# Mutating a minibinder against a YxiJ-like protein

The target is a YxiJ-like protein from Bacillales.

Target sequence: MALSLGPGLLPACRKSIRRAFIRYMDERRWKMEAFDPEEFHHYWRSYVIFETELFDELPKSLRADAQFSSMLAQLINETVSGVMEEPPSEDLIAEIEWMQEKLDTQYQYACRSEATYVHSLLTGRLK

Starting binder sequence: MKKKSSSSSSSNDELYEEVFRLVIKFLSGKIDIEEAKEKFEEKKEELAKNETIKKDIIRVLEWNADESGNPDYKELAKFIESL

Structure prediction before any mutation:
């Protein structure tokens, strides 16, 4: 099996992937046809350096290692899948559907992060 | 979301966002190295005033070069370092 990042660094990488992915999809209004997995891998690496201090914690010898790169790609894909599979809470759904009735809209959403984006969009329209 | 550097200026936030998007366009192959050099050259004076942003661009390019072996990534990093 591939090398692991260790217990402290692995959660930090997952967190950065999750945050980067949500920002990436927010910018694309959660249109799935705009999601480009190869582009997102570059996006995440840039996000790590520009938005976090995580890069300084990565061992330099691992940065060019092909097995490590493959493991990172797998971690990215698994984390993205997790975001996409996480359901919104009942409270979030109820708030969205109340706003949609008042606005006479029918925005679709599947995962919690997409629902959160839709909630923010609807909140802005009600104000 | 945490930022690496403390930035409260709207012009620094704009530069940060512009170079972030520019780097992504280059790494994704949407612009070639000559176009990337031109666009970063246009920002030469802003980058000279902002060593943290300049360093971050170089680090992103070098990390992706280490991963892929693409010589254009290292070439662009050297170009930006010279600005």
């Amino acid at each position: 099996m591939a090398l692991s990042l260790g217990p402290g660094l692995l959660p930090a990488c997952r967190k950065s992937i999750r945050r980067a992915f949500i920002r990436y999809m927010d910018e694309r209004r959660w249109k799935m046809e705009a999601f480009d997995p190869e582009e997102f891998h570059h996006y995440w690496r840039s996000y790590v350096i520009f938005e976090t201090e995580l890069f300084d914690e990565l061992p330099k010898s691992l940065r060019a290692d092909a097995q490590f790169s493959s493991m990172l790609a797998q971690l990215i894909n698994e984390t993205v899948s997790g975001v996409m599979e996480e359901p919104p809470s009942e409270d979030l759904i109820a708030e969205i559907e109340w706003m949609q009735e008042k606005l006479d809209t029918q925005y679709q959403y599947a995962c919690r992060s997409e629902a959160t984006y839709v909630h923010s969009l609807l909140t802005g329209r009600l104000k | 979301m945490k930022k690496k550097s403390s930035s409260s200026s709207s012009s620094n936030d704009e530069l940060y966002e512009e170079v972030f998007r520019l780097v992504i366009k280059f790494l994704s192959g949407k612009i070639d190295i000559e176009e990337a050099k031109e666009k970063f050259e246009e920002k030469k004076e802003e980058l000279a005033k902002n060593e943290t942003i300049k360093k971050d661009i170089i680090r992103v390019l070098e990390w992706n070069a280490d991963e892929s072996g693409n010589p254009d990534y290292k070439e662009l990093a050297k170009f930006i370092e010279s600005l």

All structures and binding effects described here are computed predictions rather than measurements.

## Trial 1

How is predicted binding affected by p.Ile57Val?

Result: Positively. In the binder's helix 3, the shorter valine packs against target Phe50 just as isoleucine does, so the contacts do not explain the gain. This variant becomes the template, the best design so far.

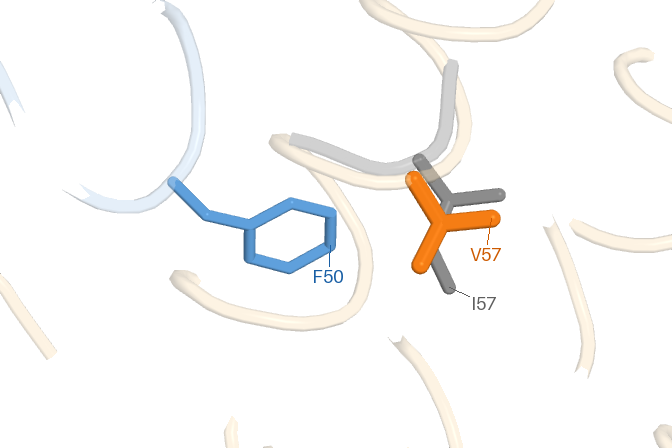
The p.Ile57Val mutation beside target Phe50, with the old side chain gray, the new one orange and target residues blue. In every panel, a dashed line is a polar contact in that particular model; a bond that most other predictions lack is treated as absent in the text.

## Trial 2

Is p.Met1Asn + p.Asp56Asn expected to enhance or reduce affinity?

Result: Expected to enhance it. Binder position 1 has no lasting target contact either way, while position 56 stays against target Ile49 and Phe50. Removing a charge beside these hydrophobic residues may help, though neither mutation is tested alone. Both join the template.

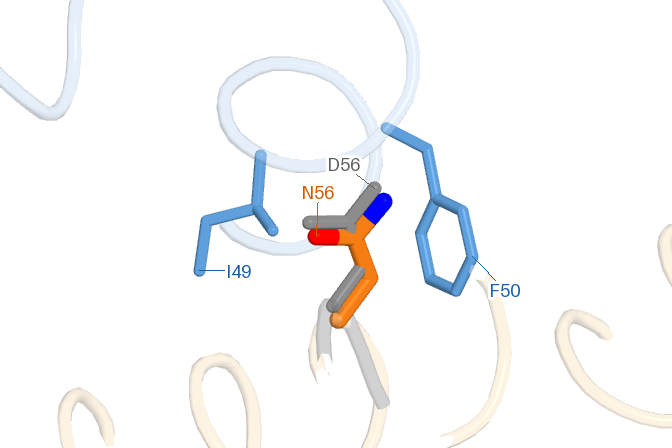
The p.Asp56Asn mutation with target Ile49 and Phe50.

## Trial 3

Up, down or flat: where does p.Phe20Ser + p.Asn56Ser send predicted binding?

Result: Sharply down. Phe20, in the binder's helix 1, lies against target Tyr43, Ser46, Tyr47 and Phe50, and serine reaches only Phe50. Binder Ser56 also loses target Ile49. Both changes probably leave hydrophobic surface uncovered, and neither is kept.

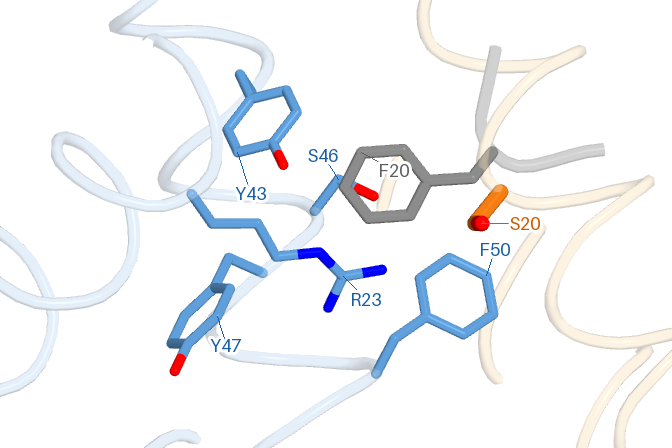
The p.Phe20Ser mutation with target Arg23, Tyr43, Ser46, Tyr47 and Phe50.

## Trial 4

How does modelled binding respond to p.Ile24Val?

Result: It hardly does. Valine in helix 1 keeps isoleucine's contacts with target Glu39 and Tyr43 but gives up His42, a contact that seems dispensable here. The template keeps Ile24.

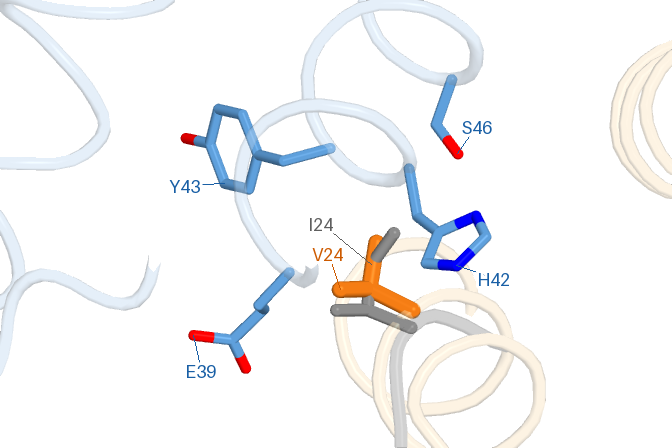
The p.Ile24Val mutation with target Glu39, His42, Tyr43 and Ser46.

## Trial 5

Should p.Lys2Arg + p.Lys30Leu be expected to raise or lower affinity?

Result: Expected to lower it greatly. Binder position 2 makes no stable contact with either side chain. The binder's loop residue Lys30 forms a salt bridge with target Glu39, which uncharged leucine cannot replace, so this is the likelier cause. The template stands.

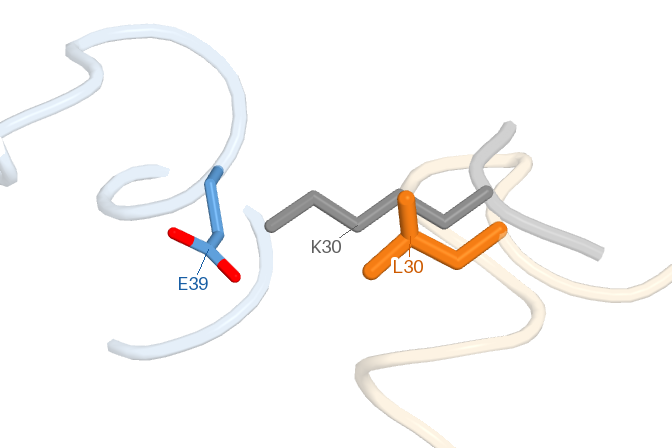
The p.Lys30Leu mutation with target Glu39.

## Trial 6

Does predicted binding go up, go down or stay flat with p.Leu27Met + p.Arg59Lys?

Result: Flat. Binder Met27 still rests on target His42 but loses leucine's backbone hydrogen bond to it. In helix 3, Lys59 preserves arginine's packing on target Ile49 and Phe55 without the salt bridge to target Asp56. Similar length and charge may be enough there. Neither mutation is adopted.

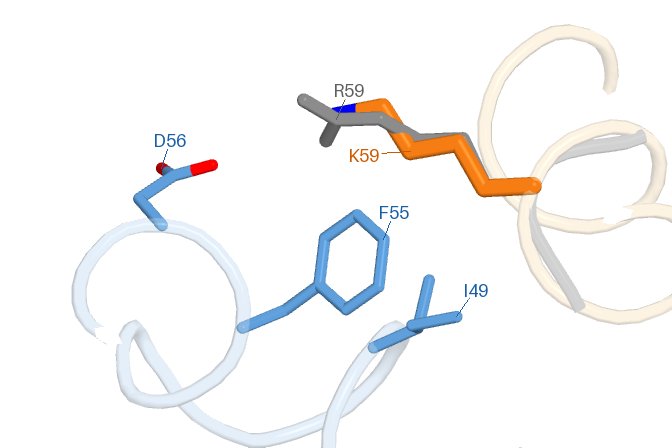
The p.Arg59Lys mutation with target Ile49, Phe55 and Asp56.

## Trial 7

How is computed binding affected by p.Ile24Val + p.Trp63Phe?

Result: Very negatively. Trp63, in the binder's helix 3, nestles among target Trp44, Arg45, Val48, Ile49, Phe55, Leu58 and Arg63. The smaller phenylalanine misses Trp44, Val48 and Leu58. Binder Val24 now touches only target Tyr43, but that mutation alone is neutral in trial 4, which points to an underfilled pocket. Both are dropped.

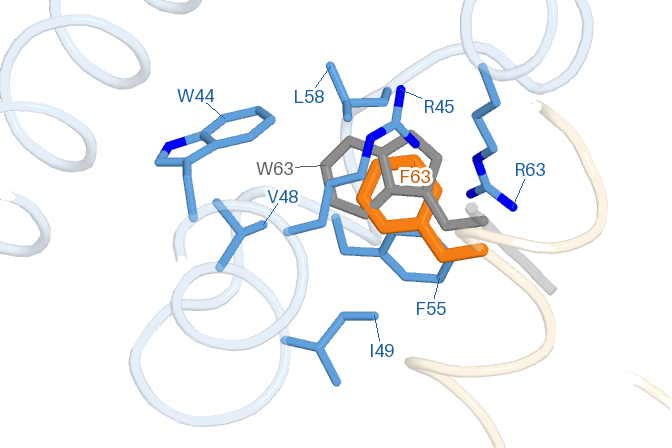
The p.Trp63Phe mutation with target Trp44, Arg45, Val48, Ile49, Phe55, Leu58 and Arg63.

## Trial 8

Is p.Val60Gln expected to be affinity-enhancing or affinity-reducing?

Result: Expected to be strongly reducing. Valine in helix 3 sits against target Ser46, Ile49 and Phe50. Glutamine adds hydrogen bonds to Ser46 and the backbone of target His42 but loses Phe50, and binder Phe20 loses target Tyr47 and Phe50. The new bonds apparently cannot repay the disturbed packing, and Val60 stays.

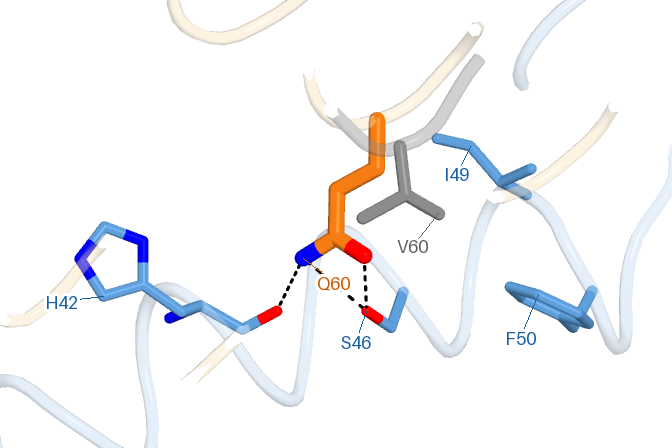
The p.Val60Gln mutation with target His42, Ser46, Ile49 and Phe50.

## Trial 9

Up, down or flat: what is predicted for binding with p.Leu27Thr + p.Asn64Tyr?

Result: Up. Like asparagine, binder Tyr64 hydrogen-bonds to target His42, and it trades a hydrogen bond to target Arg45 for packing against both. Binder Thr27 retains the backbone hydrogen bond to His42, while neighboring Ser28 takes over from leucine in packing there. A closer fit around His42 may explain the pair's gain. Both enter the template.

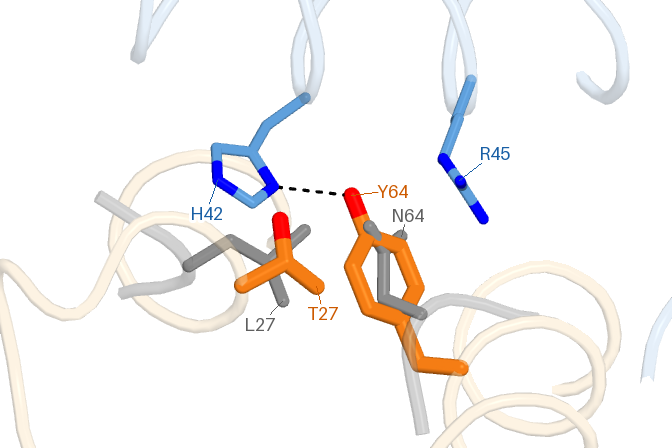
The p.Asn64Tyr and p.Leu27Thr mutations with target His42 and Arg45.

## Trial 10

What does p.Tyr16Ser + p.Arg59Asp do to predicted binding?

Result: It weakens it greatly. Tyr16, in the binder's helix 1, hydrogen-bonds to target Arg23 and Glu51 and covers Phe50, which serine only grazes. Binder Asp59 keeps target Phe55 but loses Ile49 and the salt bridge to target Asp56, whose charge it now shares. Either change could be costly, and the template takes neither.

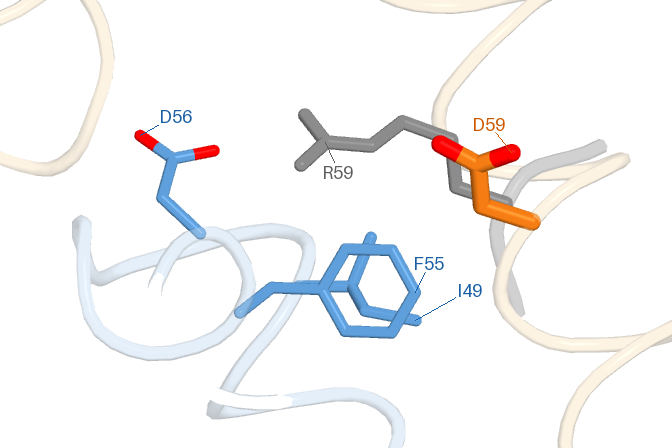
The p.Arg59Asp mutation with target Ile49, Phe55 and Asp56.

## Trial 11

Is p.Asp32Ser + p.Tyr64Glu expected to enhance or reduce affinity?

Result: Expected to do neither. Binder loop position 32 has no lasting target contact before or after. Binder Glu64 preserves tyrosine's contacts with target His42 and Arg45 and gains a salt bridge to Arg45, but binder Glu67 loses its own. The changes may cancel, and the template is unchanged.

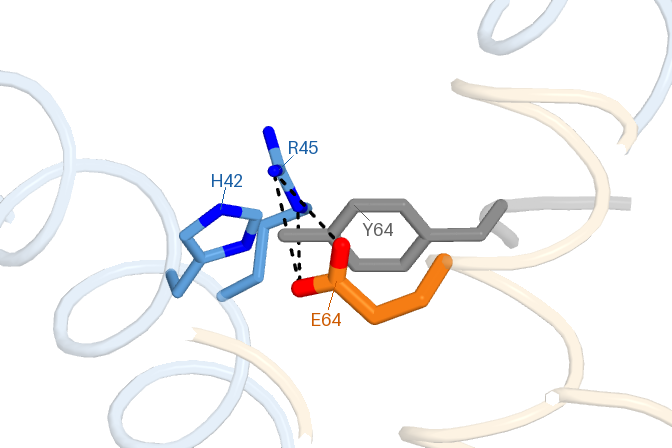
The p.Tyr64Glu mutation with target His42 and Arg45.

## Trial 12

Is modelled binding up, down or flat with p.Phe20His + p.Glu67Ile?

Result: Far down. The more polar binder His20 gains a hydrogen bond to target Ser46 but loses Tyr47. Glu67, in the binder's helix 3, has a salt bridge to target Arg45 and a hydrogen bond to target Ser69, and isoleucine can form neither. The blame cannot be divided, and both are discarded.

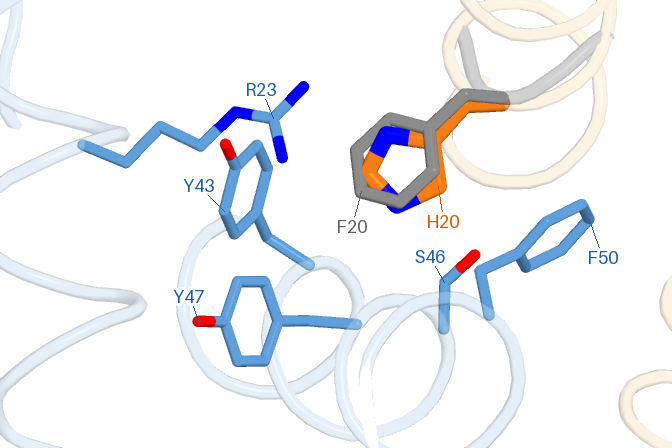
The p.Phe20His mutation with target Arg23, Tyr43, Ser46, Tyr47 and Phe50.

## Trial 13

How is predicted binding affected by p.Trp63Met?

Result: Very negatively. The variant has no reliably predicted placement on the target, so its contacts cannot be read. Flexible methionine presumably cannot fill the pocket as tryptophan's broad, rigid rings do. The template keeps Trp63.

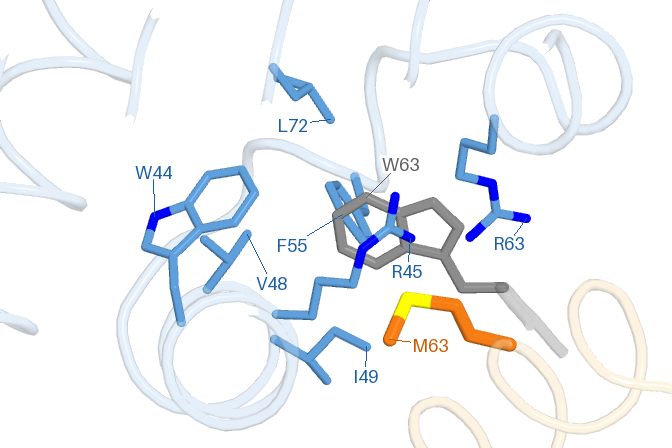
The p.Trp63Met mutation with target Trp44, Arg45, Val48, Ile49, Phe55, Arg63 and Leu72.

## Trial 14

Would p.Lys30Tyr + p.Trp63Tyr be expected to raise or lower affinity?

Result: Expected to lower it greatly. Binder Tyr30 merely brushes target Glu39, and the salt bridge is gone. Binder Tyr63 hydrogen-bonds to target Arg45 but packs against only Ile49 and Phe55 of the pocket. Both losses echo earlier trials, so both may contribute. The template stands.

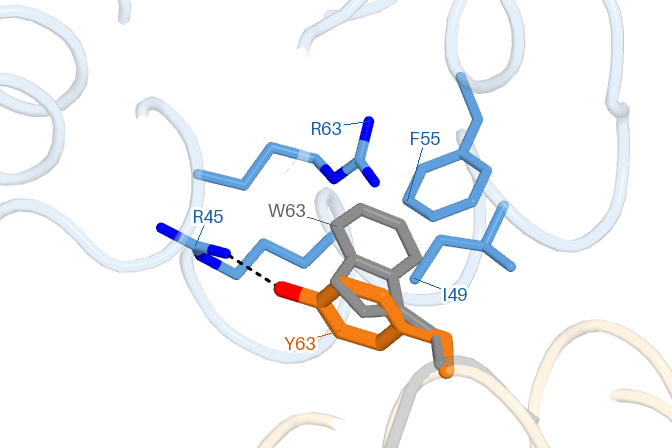
The p.Trp63Tyr mutation with target Arg45, Ile49, Phe55 and Arg63, the old binder laid onto the new pose.

## Trial 15

Up, down or flat: where does p.Tyr16Trp + p.Asp66Glu take computed binding?

Result: Down. Binder Trp16 keeps target Phe50 and Glu51 but lacks tyrosine's hydrogen bond to target Arg23. In helix 3, the longer Glu66 retains the salt bridge to target Arg63 and packing on Lys60, yet no longer packs against Arg63. Either altered fit might be responsible, and neither is kept.

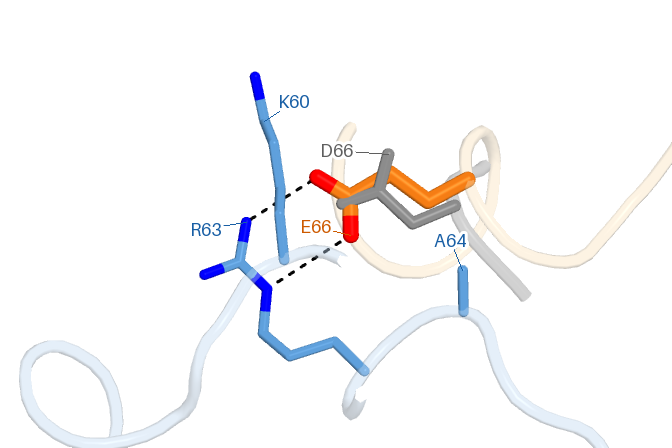
The p.Asp66Glu mutation with target Lys60, Arg63 and Ala64.

## Trial 16

How does predicted binding respond to p.Lys3Val?

Result: It doesn't, really. In the binder's N-terminal tail, neither lysine nor valine holds a contact with the target, which probably explains the indifference. Lys3 stays.

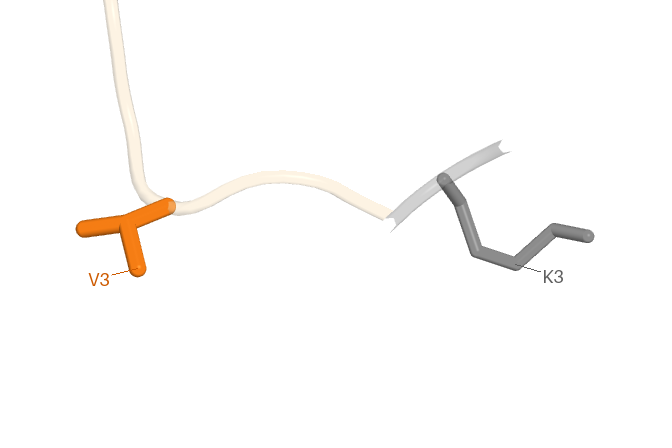
The p.Lys3Val mutation, with the old binder laid onto the new pose and no target residue near enough to draw.

## Trial 17

Is p.Val23Ile + p.Glu67Ala expected to be affinity-enhancing or affinity-reducing?

Result: Expected to be strongly reducing. In helix 1, Ile23 packs against target Phe50, which valine only skims. Binder Ala67, however, loses glutamate's bonds to target Arg45 and Ser69, plausibly outweighing any gain. The template takes neither.

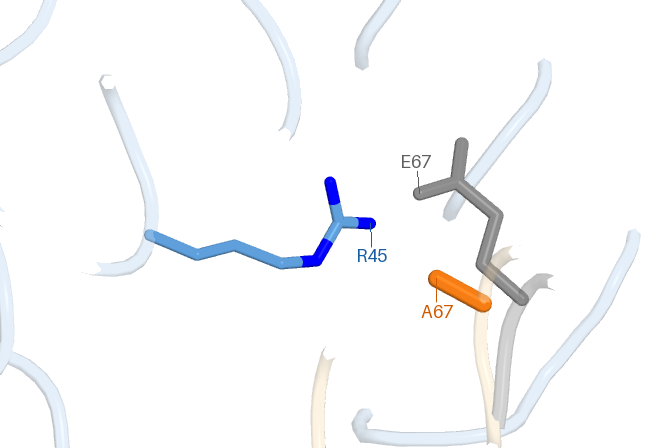
The p.Glu67Ala mutation with target Arg45, the old binder laid onto the new pose.

## Trial 18

Does predicted binding go up, go down or stay flat with p.Glu67Tyr?

Result: Sharply down. Tyrosine lies against target Arg45 and Ser69 without the salt bridge or hydrogen bond, and binder Asp66 loses its bridge to target Arg63. This lone mutation supports the reading that bulk cannot replace Glu67's polar bonds. Glu67 stays.

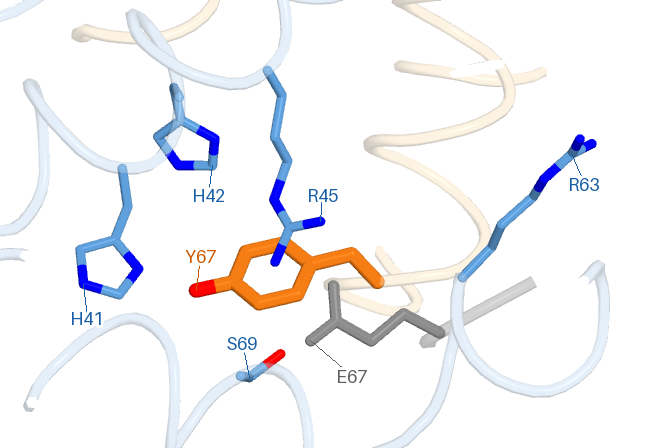
The p.Glu67Tyr mutation with target His41, His42, Arg45, Arg63 and Ser69.

## Trial 19

How is modelled binding affected by p.Tyr64Glu alone?

Result: Hardly at all. As in trial 11, binder Glu64 keeps the contacts with target His42 and Arg45 and takes over Glu67's salt bridge. Arg45 seems simply to exchange one acidic partner for another. The template keeps Tyr64.

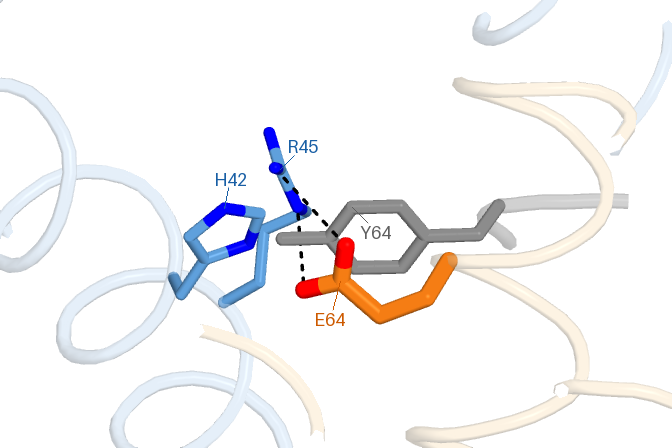
The p.Tyr64Glu mutation with target His42 and Arg45.

## The final design and what the target favors

The best design comes from trial 9 and carries p.Met1Asn + p.Leu27Thr + p.Asp56Asn + p.Ile57Val + p.Asn64Tyr. It is predicted to bind far better than the starting binder, with a confidently modelled interface.

Final binder sequence: NKKKSSSSSSSNDELYEEVFRLVIKFTSGKIDIEEAKEKFEEKKEELAKNETIKKNVIRVLEWYADESGNPDYKELAKFIESL

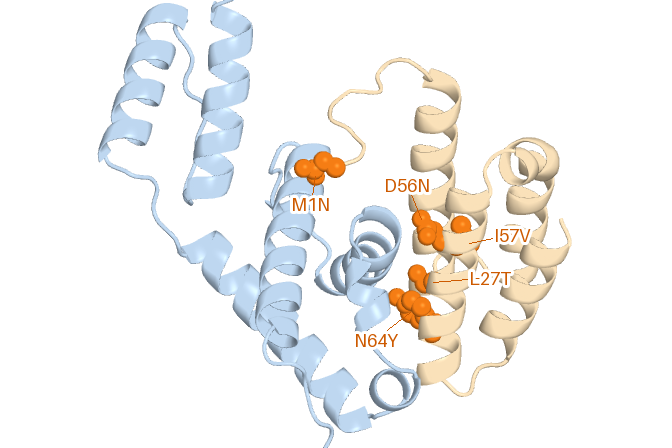
The whole final complex, with the target pale blue, the binder pale orange and side chains that differ from the start as orange spheres.

The predictions favor a hydrophobic center: binder Trp63 filling the pocket around target Val48, Ile49 and Phe55, with compact binder Val60 and aromatic Phe20 covering target Phe50 and its neighbors. They disfavor smaller residues at 63 and polar ones at 60 or, on evidence from paired mutations, 20, even when new hydrogen bonds appear.

Around that center they favor complementary charges, most clearly binder Glu67 near target Arg45 and Ser69, and probably binder Lys30 opposite target Glu39. Paired mutations also suggest a long, positive side chain at binder position 59, tyrosine at 16 and uncharged asparagine at 56. Binder position 64 accepts tyrosine or glutamate against target His42 and Arg45, and position 24 accepts isoleucine or valine. The main changes to avoid are those that hollow out the center or strip these charged anchors.